Antibody Fv variants against cytidine deaminase

The target is cytidine deaminase from Gammaproteobacteria: MTVEEQQLIDAAKNVRHNAHAPYSGYTVGAALIDHTGTLHTGCNVENAAFPEGTCAEANAIGSMVAAGGKRIVAIAAVGGTDDIEACTPCGGCRQSILEFADDDTRIILIGEGNQIDSYSIDELLPAAFRLK

The starting Fv is: VH: QVQLVQSGAEVKKPGSSVKVSCKASGWTSNQLSMHWVRQAPGQGLEWMGIILFVTNDAYYNQRFKGRVTITADESTSTAYMELSSLRSEDTAVYYCARTILLASGFAYWGQGTLVTVSS VL: DIVMTQTPLSLSVTPGQPASISCRSSQSLRYTKRNSLLHWYLQKPGQSPQLLIYKGSKRASGVPDRFSGSGSGTDFTLKISRVEAEDVGVYYCMQTTDSTITFGQGTKLEIK

Structure prediction before any mutation:
């Protein structure tokens, strides 16, 4: 794990505390570096009309695009209730990441035992299909 | 344009502390992290640690055994490195340095600050 | 910590001739299929280090194309196709794969 990957995990942890998750209590933070080196963050925003909720990764990407960012260099996501738990992007969030990713893009997640895991897009695709 | 400007040279006695500053210009605060690297006279480069301005979290090279404290003031875009319990082998030029992109090496370096430790 | 070993530790080169510097790491520096987190610096006499090559083979902005980096995994090479007088100084490799960043011991390049 690089120092920059640790930086992204820490930023994701920090923004997670701002999440709006009154219905599930499950909070997620995301932090990404775009092609210009700019850091963007986002957290999940639940809604009483559940289909209107937005995930942390999509919100971080929205911040990137609004600021003129065009490509994700690396993205971290961290989720849980009171404590950080093993977390992978859902199918929709994975699709949002893939839209702005290339072969060199790193996806940085917390796995079992709070181990930090780094994935390419190709690795994330097979892992996501197996979980379903 | 990104620039890193460091505080001036210092002469210190053994057992004292030194605090070196590094002011960054040309960045936004959410892009800012700062590394510290030192170089003893005639010797190679040694990484000391990093500060992340957004979180104010610092990570250190364990070789310094807690003698190094790295801090930042986001409002002035200034990082600080403090080295305590100074020894003669701490005589070195101290650099701040920054990368622009993830894992792209240190593209920007301060001019260096000579710290001389002598009795 | 990842140990970085440079060879040679010094070399003297006739201007216009090529030079080659090797860097070997104690662990793999591979980050992606295409990139290893190995970077090269030149420190000219009396100056701060300057980035030459990052991620194994990519030239930093303003670096002449006579400088090239190659290798992956644990073995890396910096090449200068035609050495010029301004290339004098100490060359360092550096890895950023680990949370503790480490440098090679340096290679001093001199002109004959």
């Amino acid at each position: 794990m690089t120092v920059e990957e640790q930086q992204l995990i820490d930023a994701a942890k920090n923004v997670r505390h701002n999440a709006h998750a009154p219905y599930s209590g499950y909070t997620v933070g995301a932090a990404l570096i775009d092609h210009t080196g700019t850091l963007h963050t986002g957290c999940n925003v639940e809604n009483a009309a559940f289909p209107e909720g937005t995930c942390a990764e999509a919100n971080a990407i929205g911040s990137m695009v609004a600021a003129g960012g065009k490509r994700i260099v690396a993205i971290a996501a961290v989720g849980g209730t009171d404590d950080i738990e093993a977390c992978t992007p859902c199918g929709g969030c994975r699709q949002s990441i893939l839209e702005f990713a290339d072969d060199d893009t790193r996806i940085i997640l917390i796995g079992e035992g709070n181990q930090i895991d780094s994935y390419s897009i190709d690795e994330l695709l097979p892992a996501a299909f197996r979980l379903k | 344009q990104v620039q890193l400007v460091q505080s001036g040279a210092e002469v210190k006695k053994p057992g004292s502390s030194v605090k070196v500053s590094c002011k960054a210009s040309g960045w936004t605060s959410n892009q800012l992290s700062m590394h510290w690297v030192r170089q003893a006279p005639g010797q190679g480069l040694e990484w000391m640690g990093i500060i992340l301005f957004v979180t104010n979290d610092a990570y250190y090279n364990q070789r310094f055994k807690g003698r190094v404290t790295i801090t930042a003031d986001e409002s002035t875009s200034t990082a600080y490195m403090e080295l305590s319990s100074l020894r003669s082998e701490d005589t070195a030029v101290y650099y701040c340095a920054r990368t622009i992109l993830l894992a792209s090496g240190f593209a920007y370096w301060g001019q260096g600050t000579l710290v001389t430790v002598s009795s | 910590d990842i140990v970085m070993t440079q060879t040679p530790l010094s070399l003297s080169v006739t201007p216009g001739q090529p030079a080659s510097i090797s860097c070997r790491s104690s662990q793999s520096l591979r980050y992606t299929k295409r990139n290893s987190l190995l970077h090269w610096y030149l420190q000219k006499p009396g100056q701060s280090p300057q980035l030459l090559i990052y991620k194994g083979s990519k030239r930093a902005s303003g670096v002449p194309d006579r400088f090239s980096g190659s290798g992956s995994g644990t073995d890396f090479t910096l090449k200068i196709s035609r050495v010029e007088a301004e290339d004098v100084g100490v060359y360092y490799c550096m890895q950023t794969t680990d949370s503790t960043i480490t440098f090679g011991q340096g290679t001093k390049l001199e002109i004959k």

All structures and changes in binding described here are computed predictions, not measurements.

The first design makes the swap H:Leu101Lys in CDR-H3 (H: and L: mark the heavy and light chains, target residues have no prefix, and each chain is numbered sequentially). The leucine rests against the target's His35 and Thr36. The swap is predicted to be neutral, so the starting Fv remains the incumbent, the best design so far. The lysine gives up that packing and sits near the like charge of Arg71. Both changes might be expected to hurt, and the contacts do not explain why they pass.

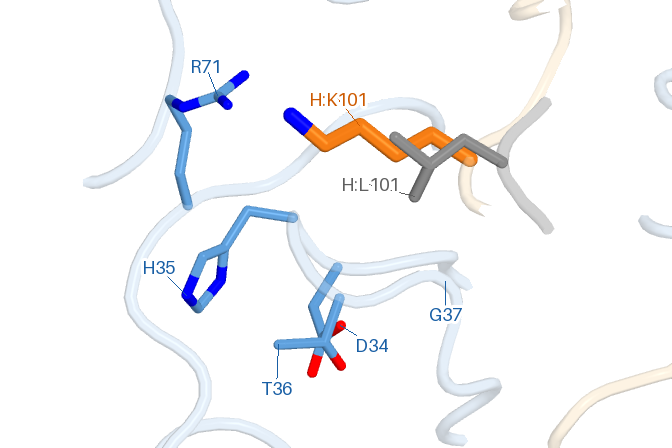
H:Leu101Lys near His35, Thr36 and Arg71, with the old side chain in gray, the new one in orange and target residues in blue. Only one of the repeated predictions is pictured each time, with dashes for its possible hydrogen bonds; the text follows the consensus of the predictions, so the two can differ.

L:Tyr31Pro replaces a CDR-L1 tyrosine that hydrogen bonds to Glu5 and lies against both Glu5 and Arg106. Predicted affinity is far lower, and the tyrosine stays. The variant cannot be placed on the target with confidence, so its contacts are unknown. Proline has neither the aromatic ring nor the hydroxyl, and its constrained backbone may also distort the loop.

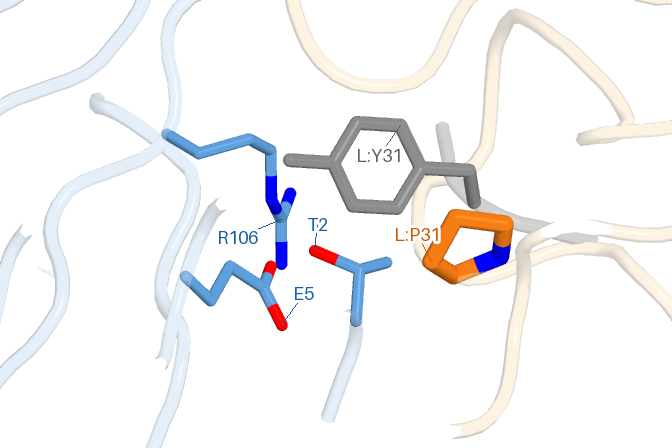
L:Tyr31Pro laid onto the earlier design's pose, with Thr2, Glu5 and Arg106.

In CDR-H3, H:Ala103Asn changes an alanine that only grazes Glu4. The swap is computed to be favorable, and this design becomes the incumbent. The asparagine lies against Thr2 and hydrogen bonds to Thr2 and Glu5, while its backbone bonds to Glu4. Elsewhere, H:His35 meets Glu4, H:Leu102 meets Ile33, and L:Asp98 forms a main-chain hydrogen bond with Val3. The amide probably helps by reaching polar groups at the start of the target's N-terminal helix, which a methyl group cannot engage.

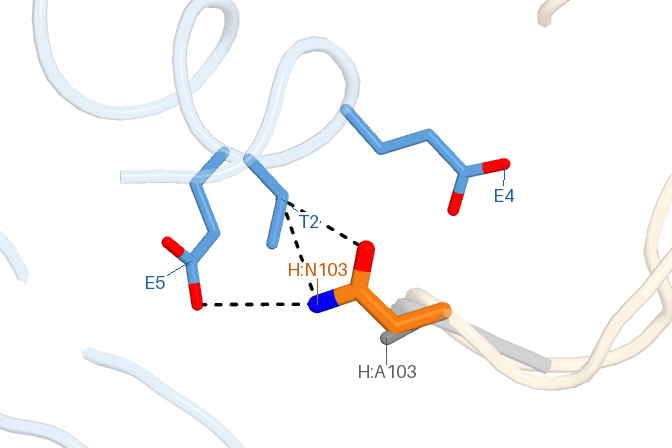
H:Ala103Asn with Thr2, Glu4 and Glu5.

L:Leu37Ile alters a CDR-L1 leucine in marginal contact with Thr2. The design comes out behind in the prediction and is dropped. Isoleucine touches Thr2 just as lightly, but H:Ile50 loses its packing against Val3. Branching closer to the backbone may shift how the two chains sit around the target's N-terminus, which would make the cost an indirect one.

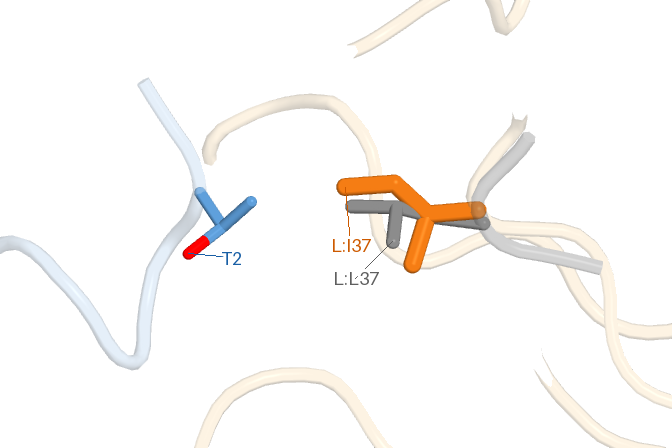
L:Leu37Ile beside Thr2.

H:Ser29Thr adds a methyl group to a CDR-H1 serine that brushes Thr36. The swap is predicted to be tolerated, with no gain, and the incumbent stands. The threonine makes no lasting contact with the target, and the serine probably had little to lose in this pose.

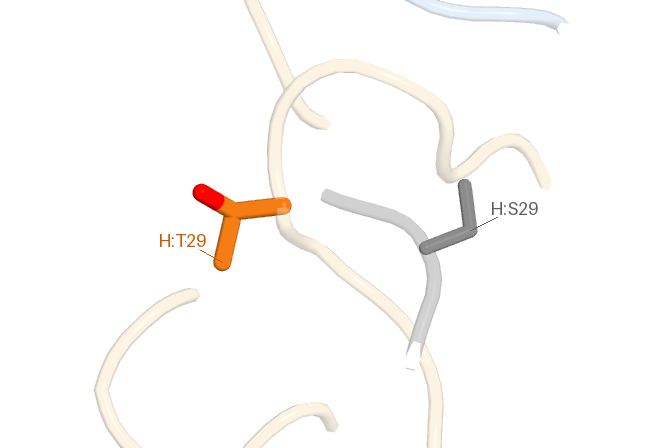
H:Ser29Thr, with the old binder laid onto the new pose and no target residue close enough to draw.

H:Ile100Arg replaces a CDR-H3 isoleucine that has no consistent contact with the target. Predicted affinity is higher, and the arginine is carried forward alongside H:Asn103. It hydrogen bonds to the backbone of the target's His35. CDR-H1 also engages, with H:Asn30 bonding to Leu39 backbone to backbone and H:Leu32 settling against Leu8 and Leu39. In exchange, H:Val54 leaves Leu39, H:Thr55 leaves Asp10 and H:Leu102 leaves Ile33. A long hydrogen-bond donor seems to span a gap that isoleucine cannot, though the wider rearrangement may account for part of the gain.

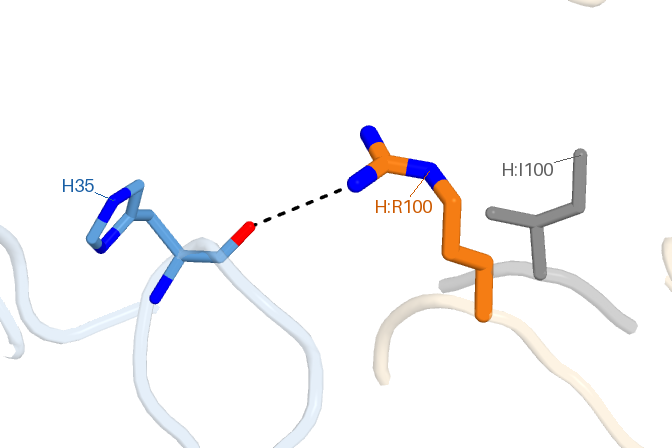
H:Ile100Arg with the target's His35.

H:Asn30Leu changes the CDR-H1 asparagine whose main chain now bonds to that of Leu39. This is predicted to be severely damaging, and the asparagine is kept. The leucine only skims Leu39, and the hydrogen bond is gone. So is the packing of H:Leu32 on Leu8, H:Val54 on Ala11 and H:Leu101 on Val73. Leucine has the same backbone groups, so the likely cause is conformational: asparagine may support a loop shape that presents the main chain to the target's strand.

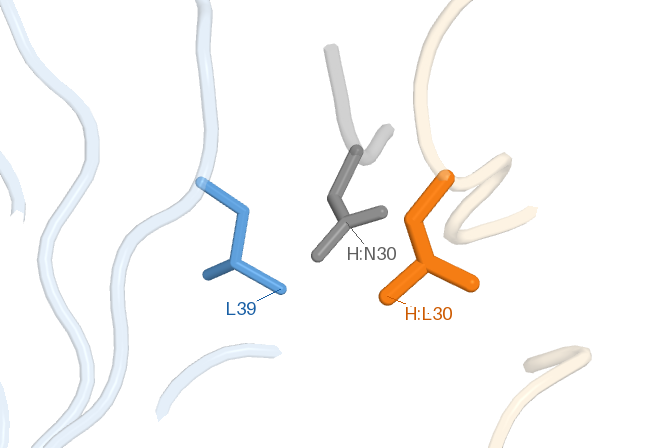
H:Asn30Leu beside Leu39.

In CDR-H2, H:Leu52Asn replaces a leucine lying against Gln7, Asp10 and Ala11 on the target's helix. The swap is predicted to be advantageous and joins H:Arg100 and H:Asn103 in a new incumbent. The asparagine hydrogen bonds to both the side chain and the backbone of Gln7. H:Val54 gains contact with Asn14 and H:Thr55 returns to Asp10, while H:Ser33 loses its bond to Gln7 and H:Tyr59 moves off Gln6 and Gln7. This face of the helix is largely polar, so an amide plausibly suits it better than a hydrocarbon of similar size.

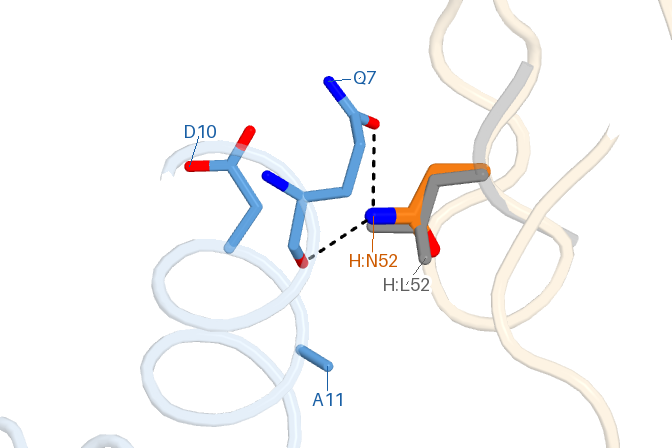
H:Leu52Asn with Gln7, Asp10 and Ala11.

L:Asp98Tyr puts an aromatic ring in CDR-L3, where the aspartate makes only glancing contact with Met1, Thr2 and Val3. Predicted affinity is essentially unchanged, and the swap is not kept. The tyrosine just reaches Val3. Elsewhere, H:Asn52 packs against Gln7, H:Asn103 bonds to Glu5 and L:Tyr31 bonds to Ser118, and it is unclear why these additions bring no benefit.

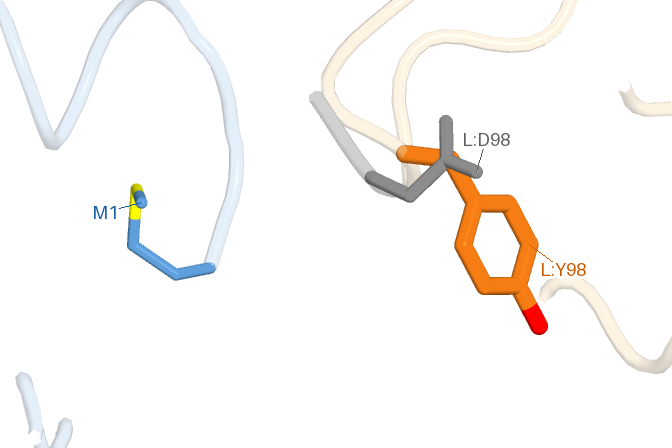
L:Asp98Tyr near Met1.

Next door, L:Ser99Arg lengthens a serine that lightly touches Met1 and Val3 in the incumbent. The design comes out level in the prediction, so the serine stays. The arginine lies along Met1 and hydrogen bonds to Gln6, and H:Asn52 again packs against Gln7. The cost of ordering a long side chain beside a chain terminus may cancel what these contacts offer.

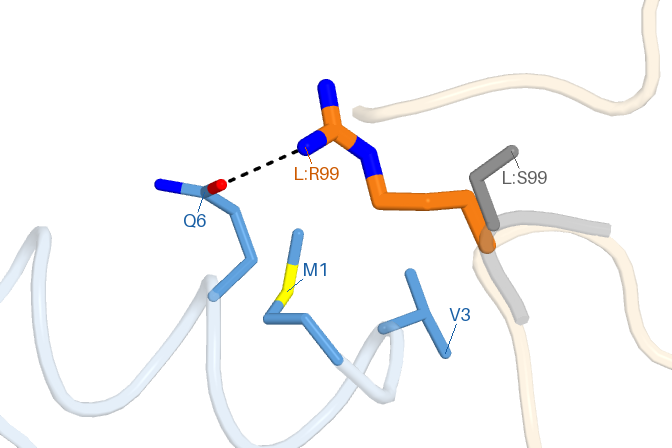
L:Ser99Arg with Met1, Val3 and Gln6.

L:Arg34Ser shortens a CDR-L1 arginine that forms a salt bridge with Asp104. The swap is predicted to be neutral and leaves the incumbent in place. The serine hardly reaches Asp104, and the bridge is lost. Ion pairs on surface loops often contribute little because water solvates both partners well, which may be the case here.

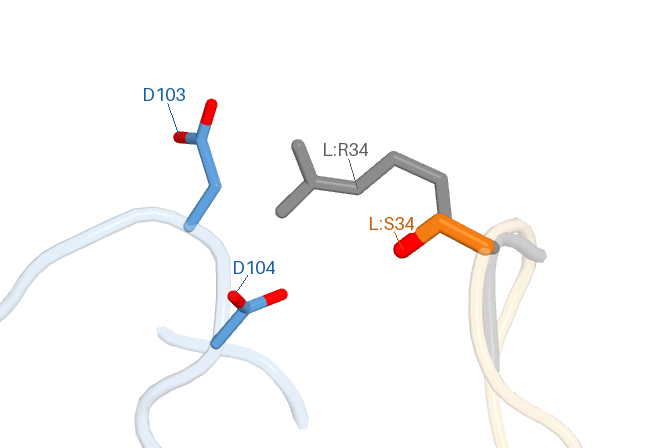
L:Arg34Ser with Asp103 and Asp104.

L:Arg34Glu reverses the charge of the same arginine, the partner of Asp104. This too is predicted to be tolerated, without displacing the incumbent. The glutamate holds no stable contact with the target and can presumably stay clear of the acidic loop. Together with the serine variant, it suggests that charge at this position matters little.

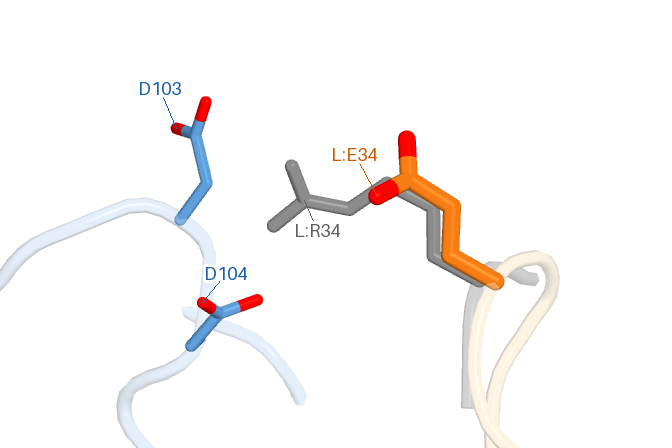
L:Arg34Glu with Asp103 and Asp104.

L:Thr97His changes a CDR-L3 threonine at the fringe of Met1 and Thr2. Predicted affinity stays about the same, and the threonine is retained. The histidine touches the same residues just as faintly, so the position appears to have room for a ring but little for it to engage.

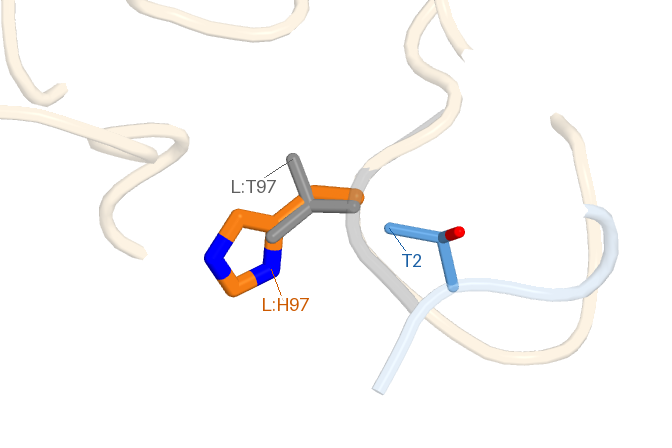
L:Thr97His near Thr2.

L:Ser99Gln returns to the serine that brushes Met1 and Val3. The design comes out neither ahead nor behind in the prediction and is set aside. The glutamine rests on Met1 and hydrogen bonds to the backbones of Met1 and Thr2, while H:Leu102 meets Glu5 and L:Asn35 bonds to Asp104. As with arginine here, added contacts bring no computed gain, perhaps because the very end of the target chain is mobile and exposed.

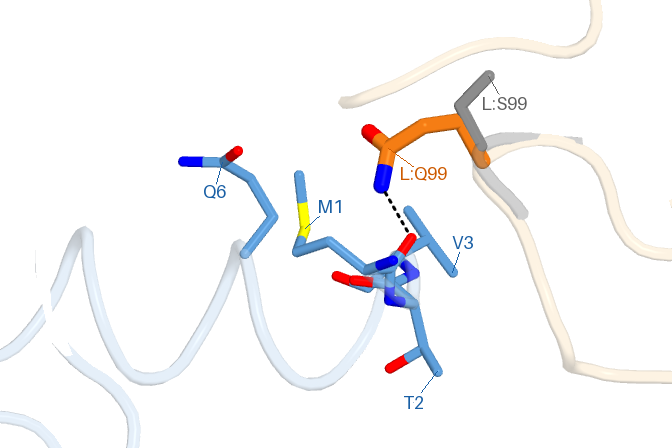
L:Ser99Gln with Met1, Thr2, Val3 and Gln6.

H:Thr99Ser removes a methyl group from a CDR-H3 threonine that both packs against Glu4 and hydrogen bonds to it. The swap is computed to be neutral, and the incumbent is unchanged. Serine loses the packing but keeps the bond, which suggests that the hydroxyl is the more useful part of this side chain.

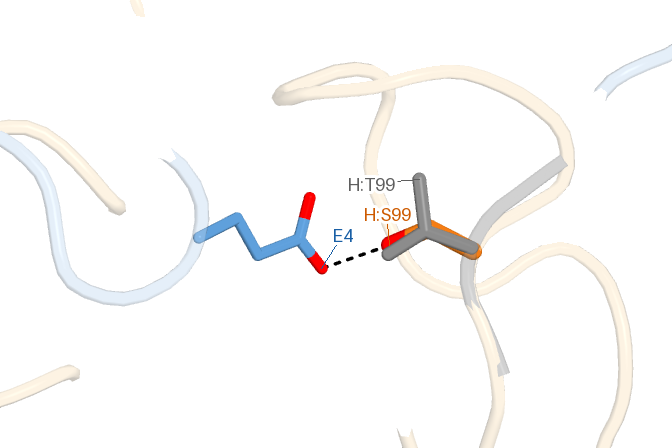
H:Thr99Ser with Glu4.

H:Leu101Tyr enlarges the CDR-H3 leucine, which now sits against the target's His35 and Val73. The swap is predicted to be tolerated but no better, so the leucine stays. The tyrosine covers the same residues, while H:Leu32 loses contact with Ile33 and H:Thr99 loses its bond to Glu4, so even that bond may be dispensable. Given the earlier result with lysine, position H:101 seems to accept quite different long or bulky side chains.

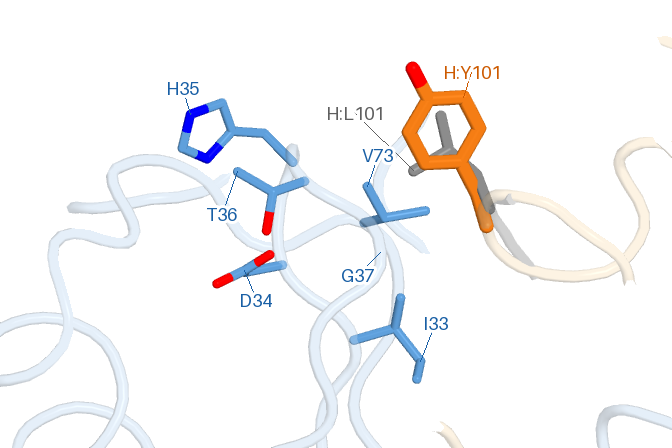
H:Leu101Tyr with the target's Ile33, His35, Thr36 and Val73.

The best design overall combines H:Leu52Asn, H:Ile100Arg and H:Ala103Asn with the original light chain, and its predicted affinity is far higher than that of the starting Fv. Its sequence is: VH: QVQLVQSGAEVKKPGSSVKVSCKASGWTSNQLSMHWVRQAPGQGLEWMGIINFVTNDAYYNQRFKGRVTITADESTSTAYMELSSLRSEDTAVYYCARTRLLNSGFAYWGQGTLVTVSS VL: DIVMTQTPLSLSVTPGQPASISCRSSQSLRYTKRNSLLHWYLQKPGQSPQLLIYKGSKRASGVPDRFSGSGSGTDFTLKISRVEAEDVGVYYCMQTTDSTITFGQGTKLEIK

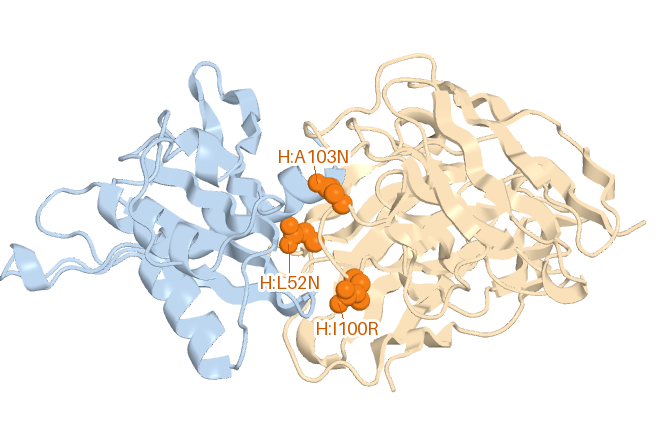
The whole final complex, with the target in pale blue, the binder in pale orange and the side chains of H:Leu52Asn, H:Ile100Arg and H:Ala103Asn as orange spheres.

Against this target, the predictions favor heavy-chain side chains that hydrogen bond to the N-terminal helix and the nearby His35 loop. That means a compact amide at H:103 for Thr2 and the start of the helix, another at H:52 for Gln7, and a long donor such as arginine at H:100 for the His35 backbone. They also favor keeping H:Asn30, whose main chain pairs with Leu39, and L:Tyr31, which bonds to Glu5 and lies against Arg106. In the confidently modelled final interface, nonpolar packing surrounds these bonds: H:Leu32 against Leu8, Ile33 and Leu39, and H:Trp47, H:Tyr59 and L:Ile101 around Val3. No swap tests those binder positions.

The swaps to avoid, according to the predictions, are proline at L:31, leucine at H:30 and, less severely, isoleucine at L:37. Positions H:29, H:99, H:101, L:34 and L:97 to L:99 accept the swaps tried without improving. Neither extra contacts with Met1 nor the salt bridge from L:Arg34 to Asp104 is expected to add much affinity.